The target is a nuclear transport factor 2 family protein from the TACK group.

Target sequence: MNADQKTLTEVTQTLKGMFEAYKRKDLSGVLSYWATDSDIVIIGSGEDEKAVGIGKVVEGLLRDWAQADITAIGVKNFTVSAAGVVAWFAADFTYNYKVQGKEGALPGRLTGVVEKRNGKWLWVQMHFSTPSTVQDKGQSWPKP

Starting nanobody sequence: EVQLVESGGGLVQAGGSLRLSCVASGIISSLKLAAWYRQPPGNERDWVATIVGETPFLADSVKGRFTVSRDNAKNTLYLQMNSLEPEDTATYYCWDALRKIWGQGTLVTVSS

A model of the two together, with the target as the first chain:
């Protein structure tokens, strides 16, 4: 169900804060937005990008930052739903980055789940994906 | 109550070495995910090194000069600092990711 205005504002702020820390390569800043439960999950777009638990999340962040500078984050069509102390969101989402001075962009879609604990929305799940390269527009299934 | 205590800081000449220790006291079962940060005078805290499992990660500015390690039996995180430069002058902090706590810091001063 759609979030009320207060929840929408708060979840928007946690998304902005977390990704600003990510752009700064601020490990403690990013992790301040995350829960530390053993079952938190980040799924990225790469074949080897599933991180379960905060240790694997840290490994993923440090790898990301060793390979690129993140120059901008683009968000469109942001929607937030909530029930009780849990909220979930979806967006069209773009990472803009530099590798050795060369600019790149990775457009895709982001979903996430946050849980409110002690007045703060903590991230418990995030998933970023890109459209399949083996499905043409209008295809629900890749050709066998 | 859980506290992180750094030690091993001090004054050293450029080119010298120091070994910093961060000991967890209280009911920390391990420093499984801990990091070193440093805050140069008048500047923000910067990440220096992290160890995750057995794998060390180091900031580019200290690669080849610093080494991070952990002794799980002693609940201790180490930072070995070699070939120190005046730019390494800072207060060095230990950070526990799981508990989101900081130590009090240990000052390192590198003289030219």
């Amino acid at each position: 169900m759609n979030a009320d205005q207060k929840t929408l504002t708060e979840v928007t702020q946690t998304l902005k804060g977390m990704f600003e820390a990510y752009k700064r390569k601020d490990l403690s800043g990013v992790l301040s937005y995350w829960a530390t439960d053993s079952d938190i999950v980040i799924i990225g777009s790469g074949e080897d990008e599933k991180a379960v638990g905060i240790g694997k999340v840290v490994e993923g962040l440090l790898r990301d930052w060793a390979q690129a500078d993140i120059t901008a984050i683009g968000v469109k069509n942001f929607t937030v739903s909530a029930a009780g102390v849990v909220a979930w969101f979806a967006a069209d989402f773009t990472y803009n980055y530099k590798v050795q001075g060369k600019e790149g962009a990775l457009p895709g879609r982001l979903t996430g789940v946050v849980e409110k604990r002690n007045g703060k929305w903590l991230w418990v799940q995030m998933h970023f994906s890109t459209p399949s390269t083996v499905q043409d527009k209008g295809q629900s299934w890749p050709k066998p | 109550e859980v506290q992180l205590v750094e030690s091993g800081g001090g004054l050293v000449q450029a080119g010298g070495s120091l070994r910093l220790s961060c000991v967890a006291s209280g009911i920390i079962s391990s420093l499984k995910l801990a990091a070193w940060y440093r805050q140069p005078p008048g500047n923000e805290r910067d990440w220096v090194a992290t160890i995750v499992g057995e794998t060390p990660f180091l900031a580019d500015s200290v690669k080849g000069r610093f080494t991070v390690s952990r002794d799980n039996a002693k609940n201790t995180l180490y930072l070995q600092m070699n070939s120190l430069e005046p730019e390494d002058t800072a207060t060095y902090y230990c950070w526990d990711a799981l508990r989101k706590i900081w130590g009090q810091g240990t000052l390192v001063t590198v003289s030219s």

Every structure and every change in binding described here comes from prediction, not measurement.

The first step makes two mutations in the binder's CDR2, T to P at position 50 and L to I at position 58 (numbering runs sequentially along each chain). The pair is predicted to be highly advantageous. The starting nanobody cannot be placed on the target with confidence, but now P50 rests against the target's L27 and L62, while the binder's I58 makes no consistent contact. Proline's compact, nonpolar ring plausibly suits those leucines, though the two mutations cannot be judged separately. Both are carried forward.

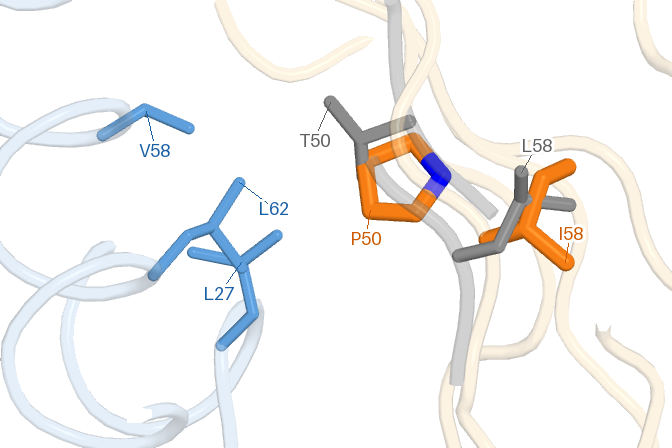
T to P at position 50 and L to I at position 58, with old side chains in gray, new ones in orange and target residues L27, V58 and L62 in blue. Dashes in these pictures mark polar contacts in a single prediction; a bond that most other predictions lack is treated as absent in the text.

Next come P to V at position 50 and K to F at position 100, in CDR3. This step is predicted to be severely damaging and is dropped. In the best design so far, K100 hydrogen bonds to the backbone of the target's L31 and W34, which a phenylalanine side chain cannot do. With both that lysine and the proline gone, the binder has no reliable placement.

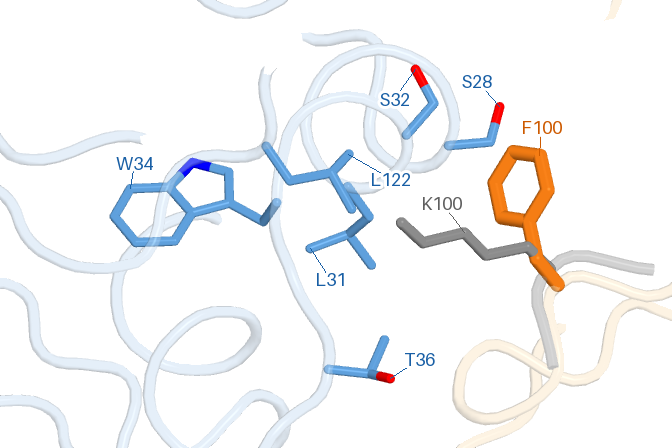
K to F at position 100, with target residues S28, L31, S32, W34, T36 and L122.

Changing P to S at position 50 along with W to F at position 95 is predicted to be very damaging. W95, in CDR3, lies against the target's L27, S28 and L31, and the variant finds no clear binding position. A smaller ring and a polar serine may both cover the target's leucines less well. Neither is kept.

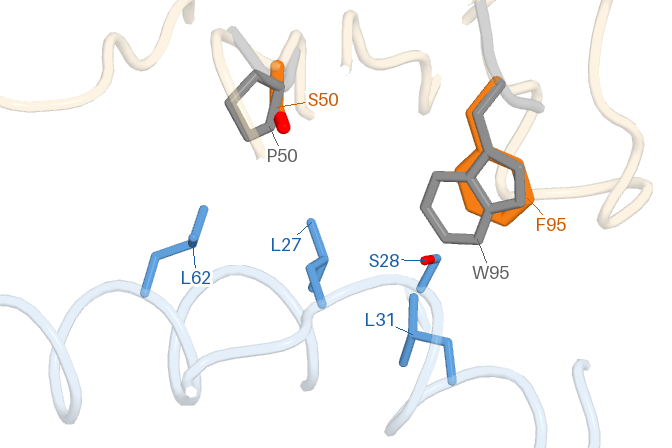
W to F at position 95 and P to S at position 50, overlaid on the earlier pose beside target L27, S28, L31 and L62.

Within CDR2, V to I at position 52 is paired with F to I at position 57, and the prediction is a strongly damaging change. Residue 52 still meets the target's G55, V58 and E59, and residue 57 still meets L62. Elsewhere, the binder's framework residue W47 loses its contact with the target's L27. Side-chain shape seems to matter even when the chemistry stays hydrophobic, and V52 and F57 remain.

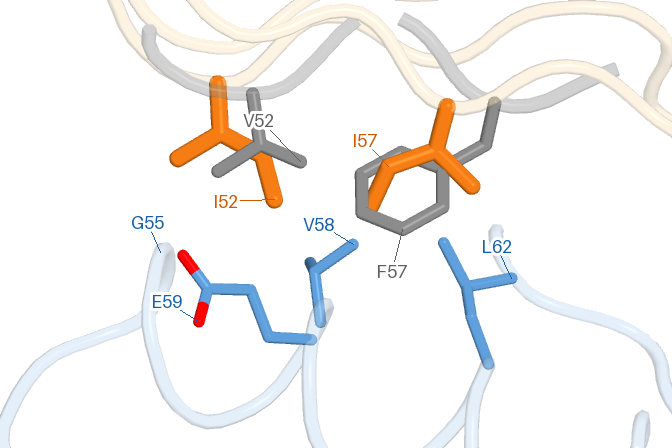
V to I at position 52 and F to I at position 57, with target G55, V58, E59 and L62.

A single CDR1 mutation, L to Y at position 33, is predicted to be advantageous. Tyrosine sits against the target's I54 and G55, just as leucine does, so the contacts alone do not explain the gain. One possibility is that it better fills the space over the glycine, which has no side chain. Y33 joins P50 and I58 in the best design so far.

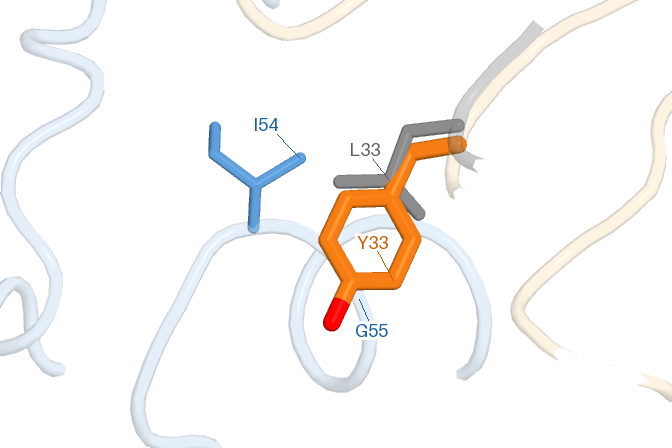
L to Y at position 33, next to the target's I54 and G55.

On that background, F to L at position 57 and L to P at position 98 are predicted to be highly damaging. Beforehand, F57 touches the target's E59 and L62, and L98 in CDR3 touches its I54. Afterward the nanobody sits differently, with L57 on the target's L27 and S28 and P98 on its A66. These new partners reflect a rearranged interface, and the pair is discarded.

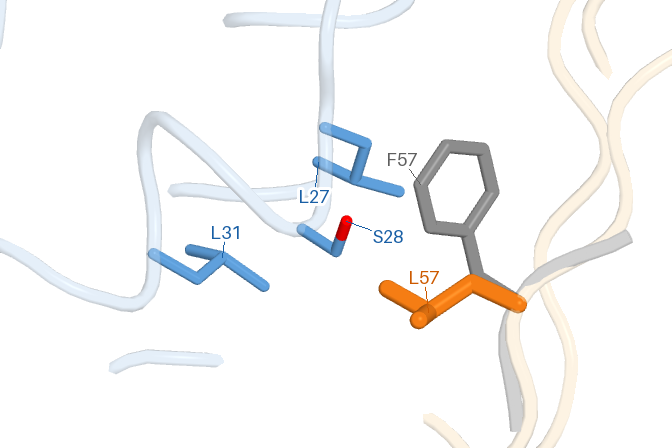
F to L at position 57, with the earlier binder overlaid on the variant's pose near target L27, S28 and L31.

Taken alone, F to L at position 57 is predicted to be strongly damaging. Leucine keeps the contact with the target's L62 but loses E59, and a new contact between the binder's W47 and the target's W65 does not compensate. This step isolates position 57, and suggests that the broad phenyl ring spans the two helix residues in a way leucine cannot. F57 stays.

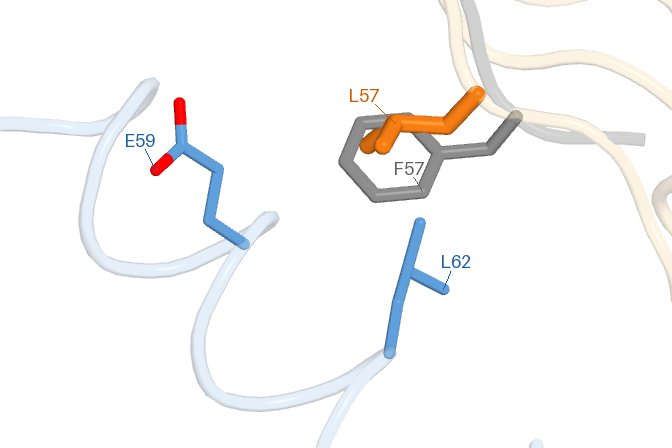
F to L at position 57, beside the target's E59 and L62.

The next step combines Y to V at position 33 with P to T at position 50, and is predicted to be very damaging. V33 touches the target's V58 instead of I54 and G55, while T50 keeps proline's partners, L27 and L62. Two framework residues also lose hydrogen bonds: Y37 to the target's S28, and W47 to the backbone of its K25. The effects evidently reach beyond the mutated sites, and neither mutation is retained.

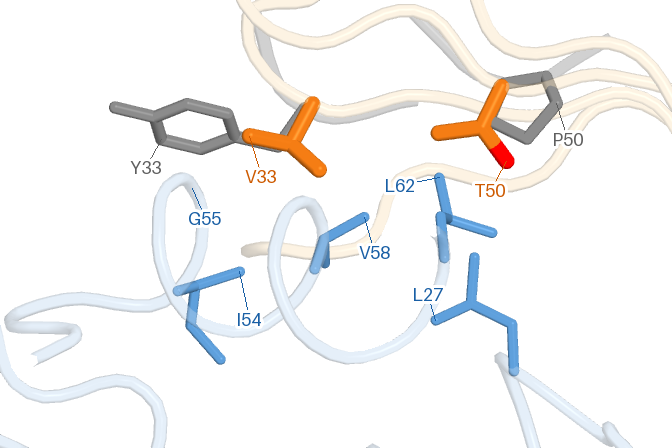
P to T at position 50 and Y to V at position 33, with target L27, I54, G55, V58 and L62.

For Y to W at position 33, the predicted effect is severely damaging. Tryptophan still lies on the target's I54 and G55, but the hydrogen bond from the binder's Y37 to the target's S28 disappears. The bulkier double ring may nudge the nanobody enough to break it. The best design so far keeps its tyrosine.

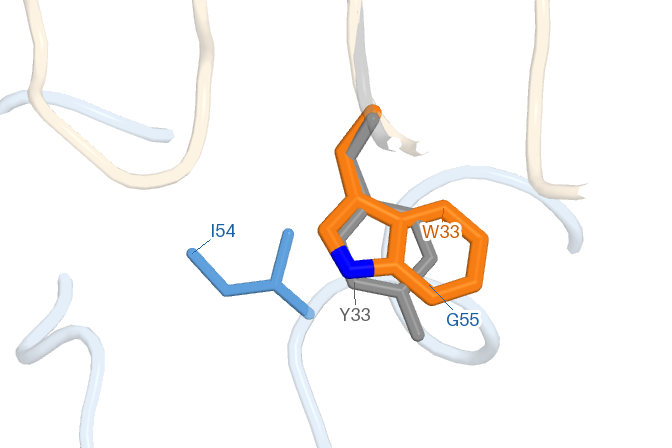
Y to W at position 33, alongside target residues I54 and G55.

Mutating W to Q at position 95 is predicted to be highly damaging. Without tryptophan against the target's L27, S28 and L31, no trustworthy arrangement of the complex emerges. Since nothing else changes, this is direct evidence for keeping W95, probably because its large ring covers a leucine-rich surface that a smaller, polar side chain cannot.

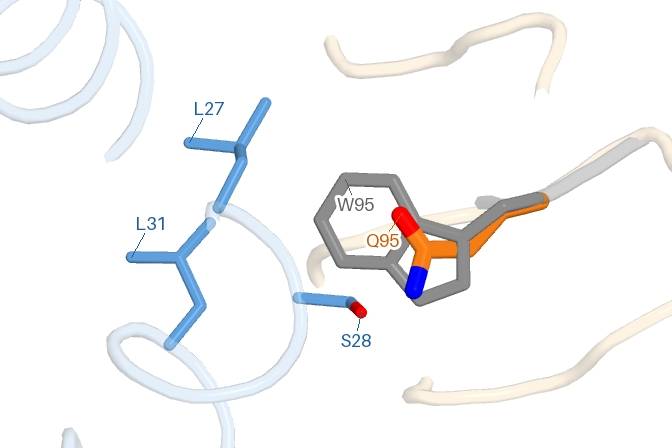
W to Q at position 95, overlaid on the earlier pose with target L27, S28 and L31.

Together, Y to F at position 33 and L to Y at position 98 are predicted to be strongly damaging. F33 retains the contacts with the target's I54 and G55, whereas residue 98 leaves I54 for the target's T36. The cost could come from that shift, from the missing hydroxyl at position 33, or from both. The variant is set aside.

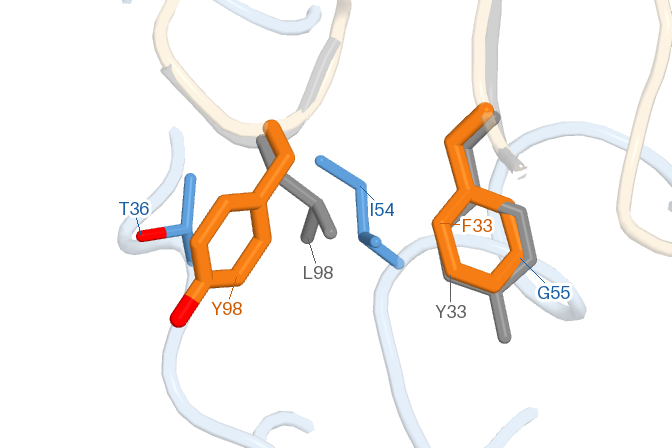
Y to F at position 33 and L to Y at position 98, with target T36, I54 and G55.

Another step makes F to Y at position 57 and A to Y at position 97. It is predicted to be very damaging and is not adopted. A97, in CDR3, only grazes the target's L31, T36 and I54, and with both tyrosines present the binder's placement becomes uncertain. Light contact need not mean there is room for a large ring, although the added hydroxyl at position 57, near the target's E59 and L62, could also be responsible.

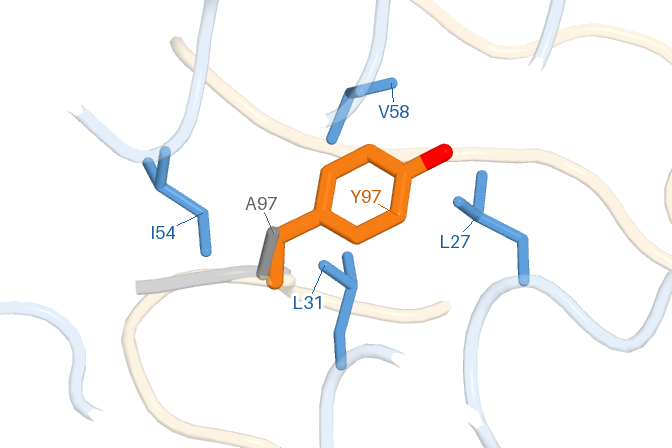
A to Y at position 97, among target residues L27, L31, I54 and V58.

Pairing F to L at position 57 with L to H at position 98 is predicted to be severely damaging. The nanobody changes its seating: residue 57 moves from the target's E59 and L62 to L27 and S28, and residue 98 gives up I54 for a faint touch on A66. Leucine at 57 is already costly alone, so this says little about histidine. Both mutations are dropped.

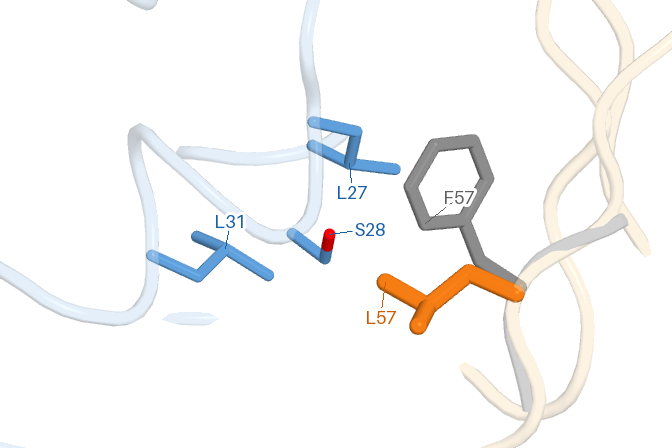
F to L at position 57, with the earlier binder superposed on the variant's pose beside target L27, S28 and L31.

With Y to L at position 33 and K to E at position 100, the prediction is highly damaging, and the design stays as it is. No dependable binding geometry is found. Leucine at 33 sits on the target's I54 and G55 in an earlier design, so suspicion falls on the charge reversal, though it is not tested alone. Lysine can donate hydrogen bonds to the backbone carbonyls of the target's L31 and W34, while a charged glutamate side chain cannot.

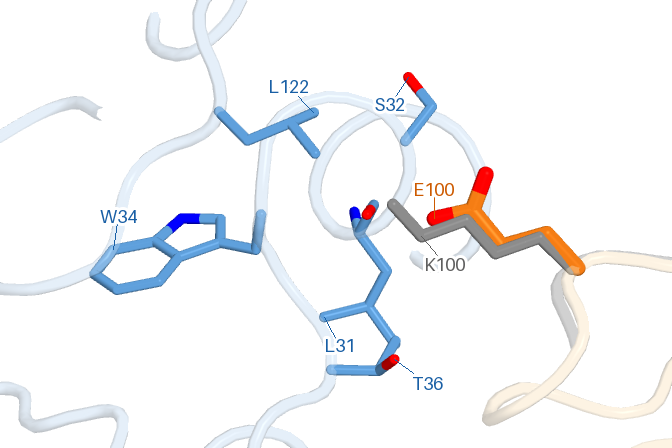
K to E at position 100, overlaid on the earlier pose with target L31, S32, W34, T36 and L122.

The combination of F to I at position 57 and K to R at position 100 is predicted to be strongly damaging. The binder docks another way, with I57 on the target's L27 rather than E59 and L62. R100 lacks lysine's backbone hydrogen bonds and lies against the target's R63, bringing two positive charges together. Preserving the charge at 100 does not preserve the interface in this pairing, which is discarded.

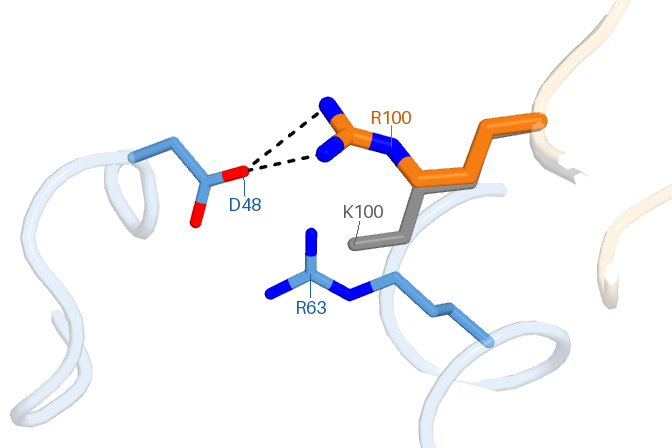
K to R at position 100, with the earlier binder overlaid on the variant's pose near target D48 and R63.

Introducing F to L at position 57 with A to P at position 97 is predicted to be very damaging. Again the nanobody shifts, putting L57 on the target's L27 and S28. Residue 97 trades its light contacts for the target's L62, R63 and A66. Proline may reshape CDR3, but its effect cannot be separated from the loss of F57. Neither mutation goes forward.

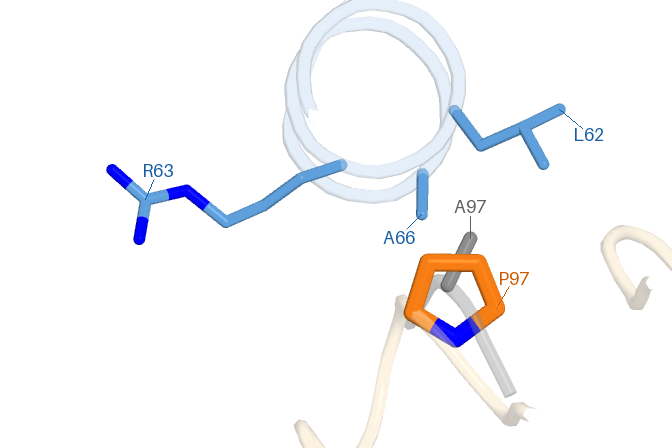
A to P at position 97, with the earlier binder superposed on the variant's pose beside target L62, R63 and A66.

Next, P to E at position 50 accompanies L to S at position 98, a step predicted to be severely damaging. P50 on the target's L27 and L62 and L98 on its I54 are both nonpolar contacts, and without them the binder has no convincing placement. A charge and a small hydroxyl are probably poor partners for those greasy side chains, so P50 and L98 remain.

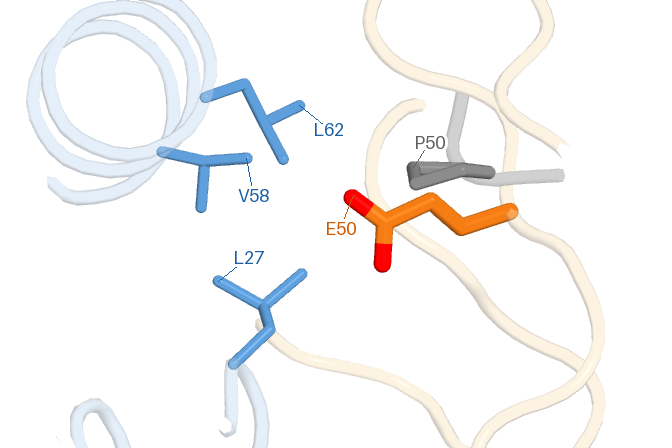
P to E at position 50, with the target's L27, V58 and L62.

Changing Y to I at position 33 together with R to L at position 99 is predicted to be advantageous. I33 keeps the contacts with the target's I54 and G55 and adds V58, while position 99, in CDR3, has no stable target contact before or after. Wider coverage of the helix is an appealing explanation, but an indirect contribution from L99 cannot be excluded. Both are kept.

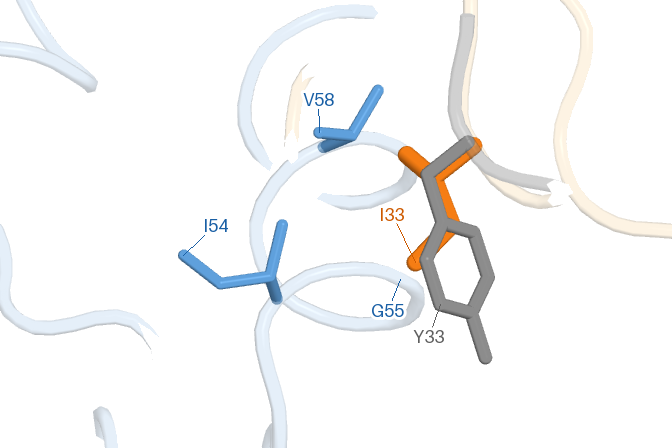
Y to I at position 33, with target residues I54, G55 and V58.

That design is the best overall. It differs from the start by I33, P50, I58 and L99, is predicted to bind far better, and has a confidently modelled interface.

Final sequence: EVQLVESGGGLVQAGGSLRLSCVASGIISSLKIAAWYRQPPGNERDWVAPIVGETPFIADSVKGRFTVSRDNAKNTLYLQMNSLEPEDTATYYCWDALLKIWGQGTLVTVSS

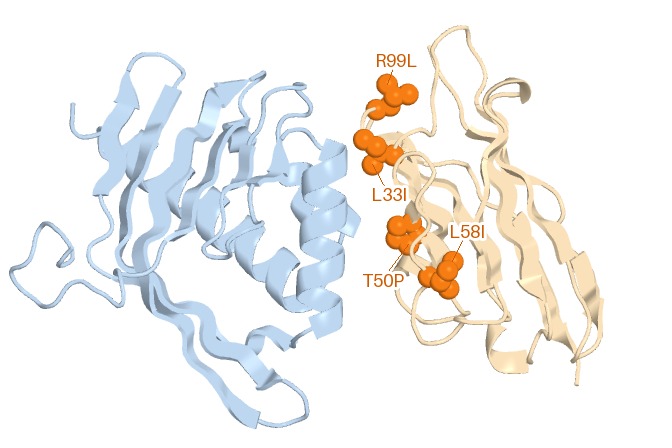
The whole final complex, with the target in pale blue, the binder in pale orange and side chains that differ from the start as orange spheres.

For this target, the predictions favor closely fitted hydrophobic side chains over two helical patches, one around L27 and L31 and the other running from I54 to L62. The binder's W95 covers the first, its F57 lies on the second, and a compact P50 bridges them. Single mutations support both aromatic residues, whereas the case for proline rests on paired ones. The binder's I33, V52 and L98 complete the cover of the second patch. At position 33, tyrosine is favored over leucine, and isoleucine does better still when accompanied by L99.

Around this core, the predictions favor hydrogen bonds from the binder's K100 to the backbone of the target's L31 and W34, from Y37 to the target's S28, and from W47 to the backbone of its K25. The framework's W102 also rests on the target's S28.

The clearest things to avoid are tryptophan at 33, leucine at 57 and glutamine at 95. With less certainty, because those mutations come in pairs, the predictions also disfavor polar residues at 50 and 98, a bulky ring at 97 and replacing the lysine at 100.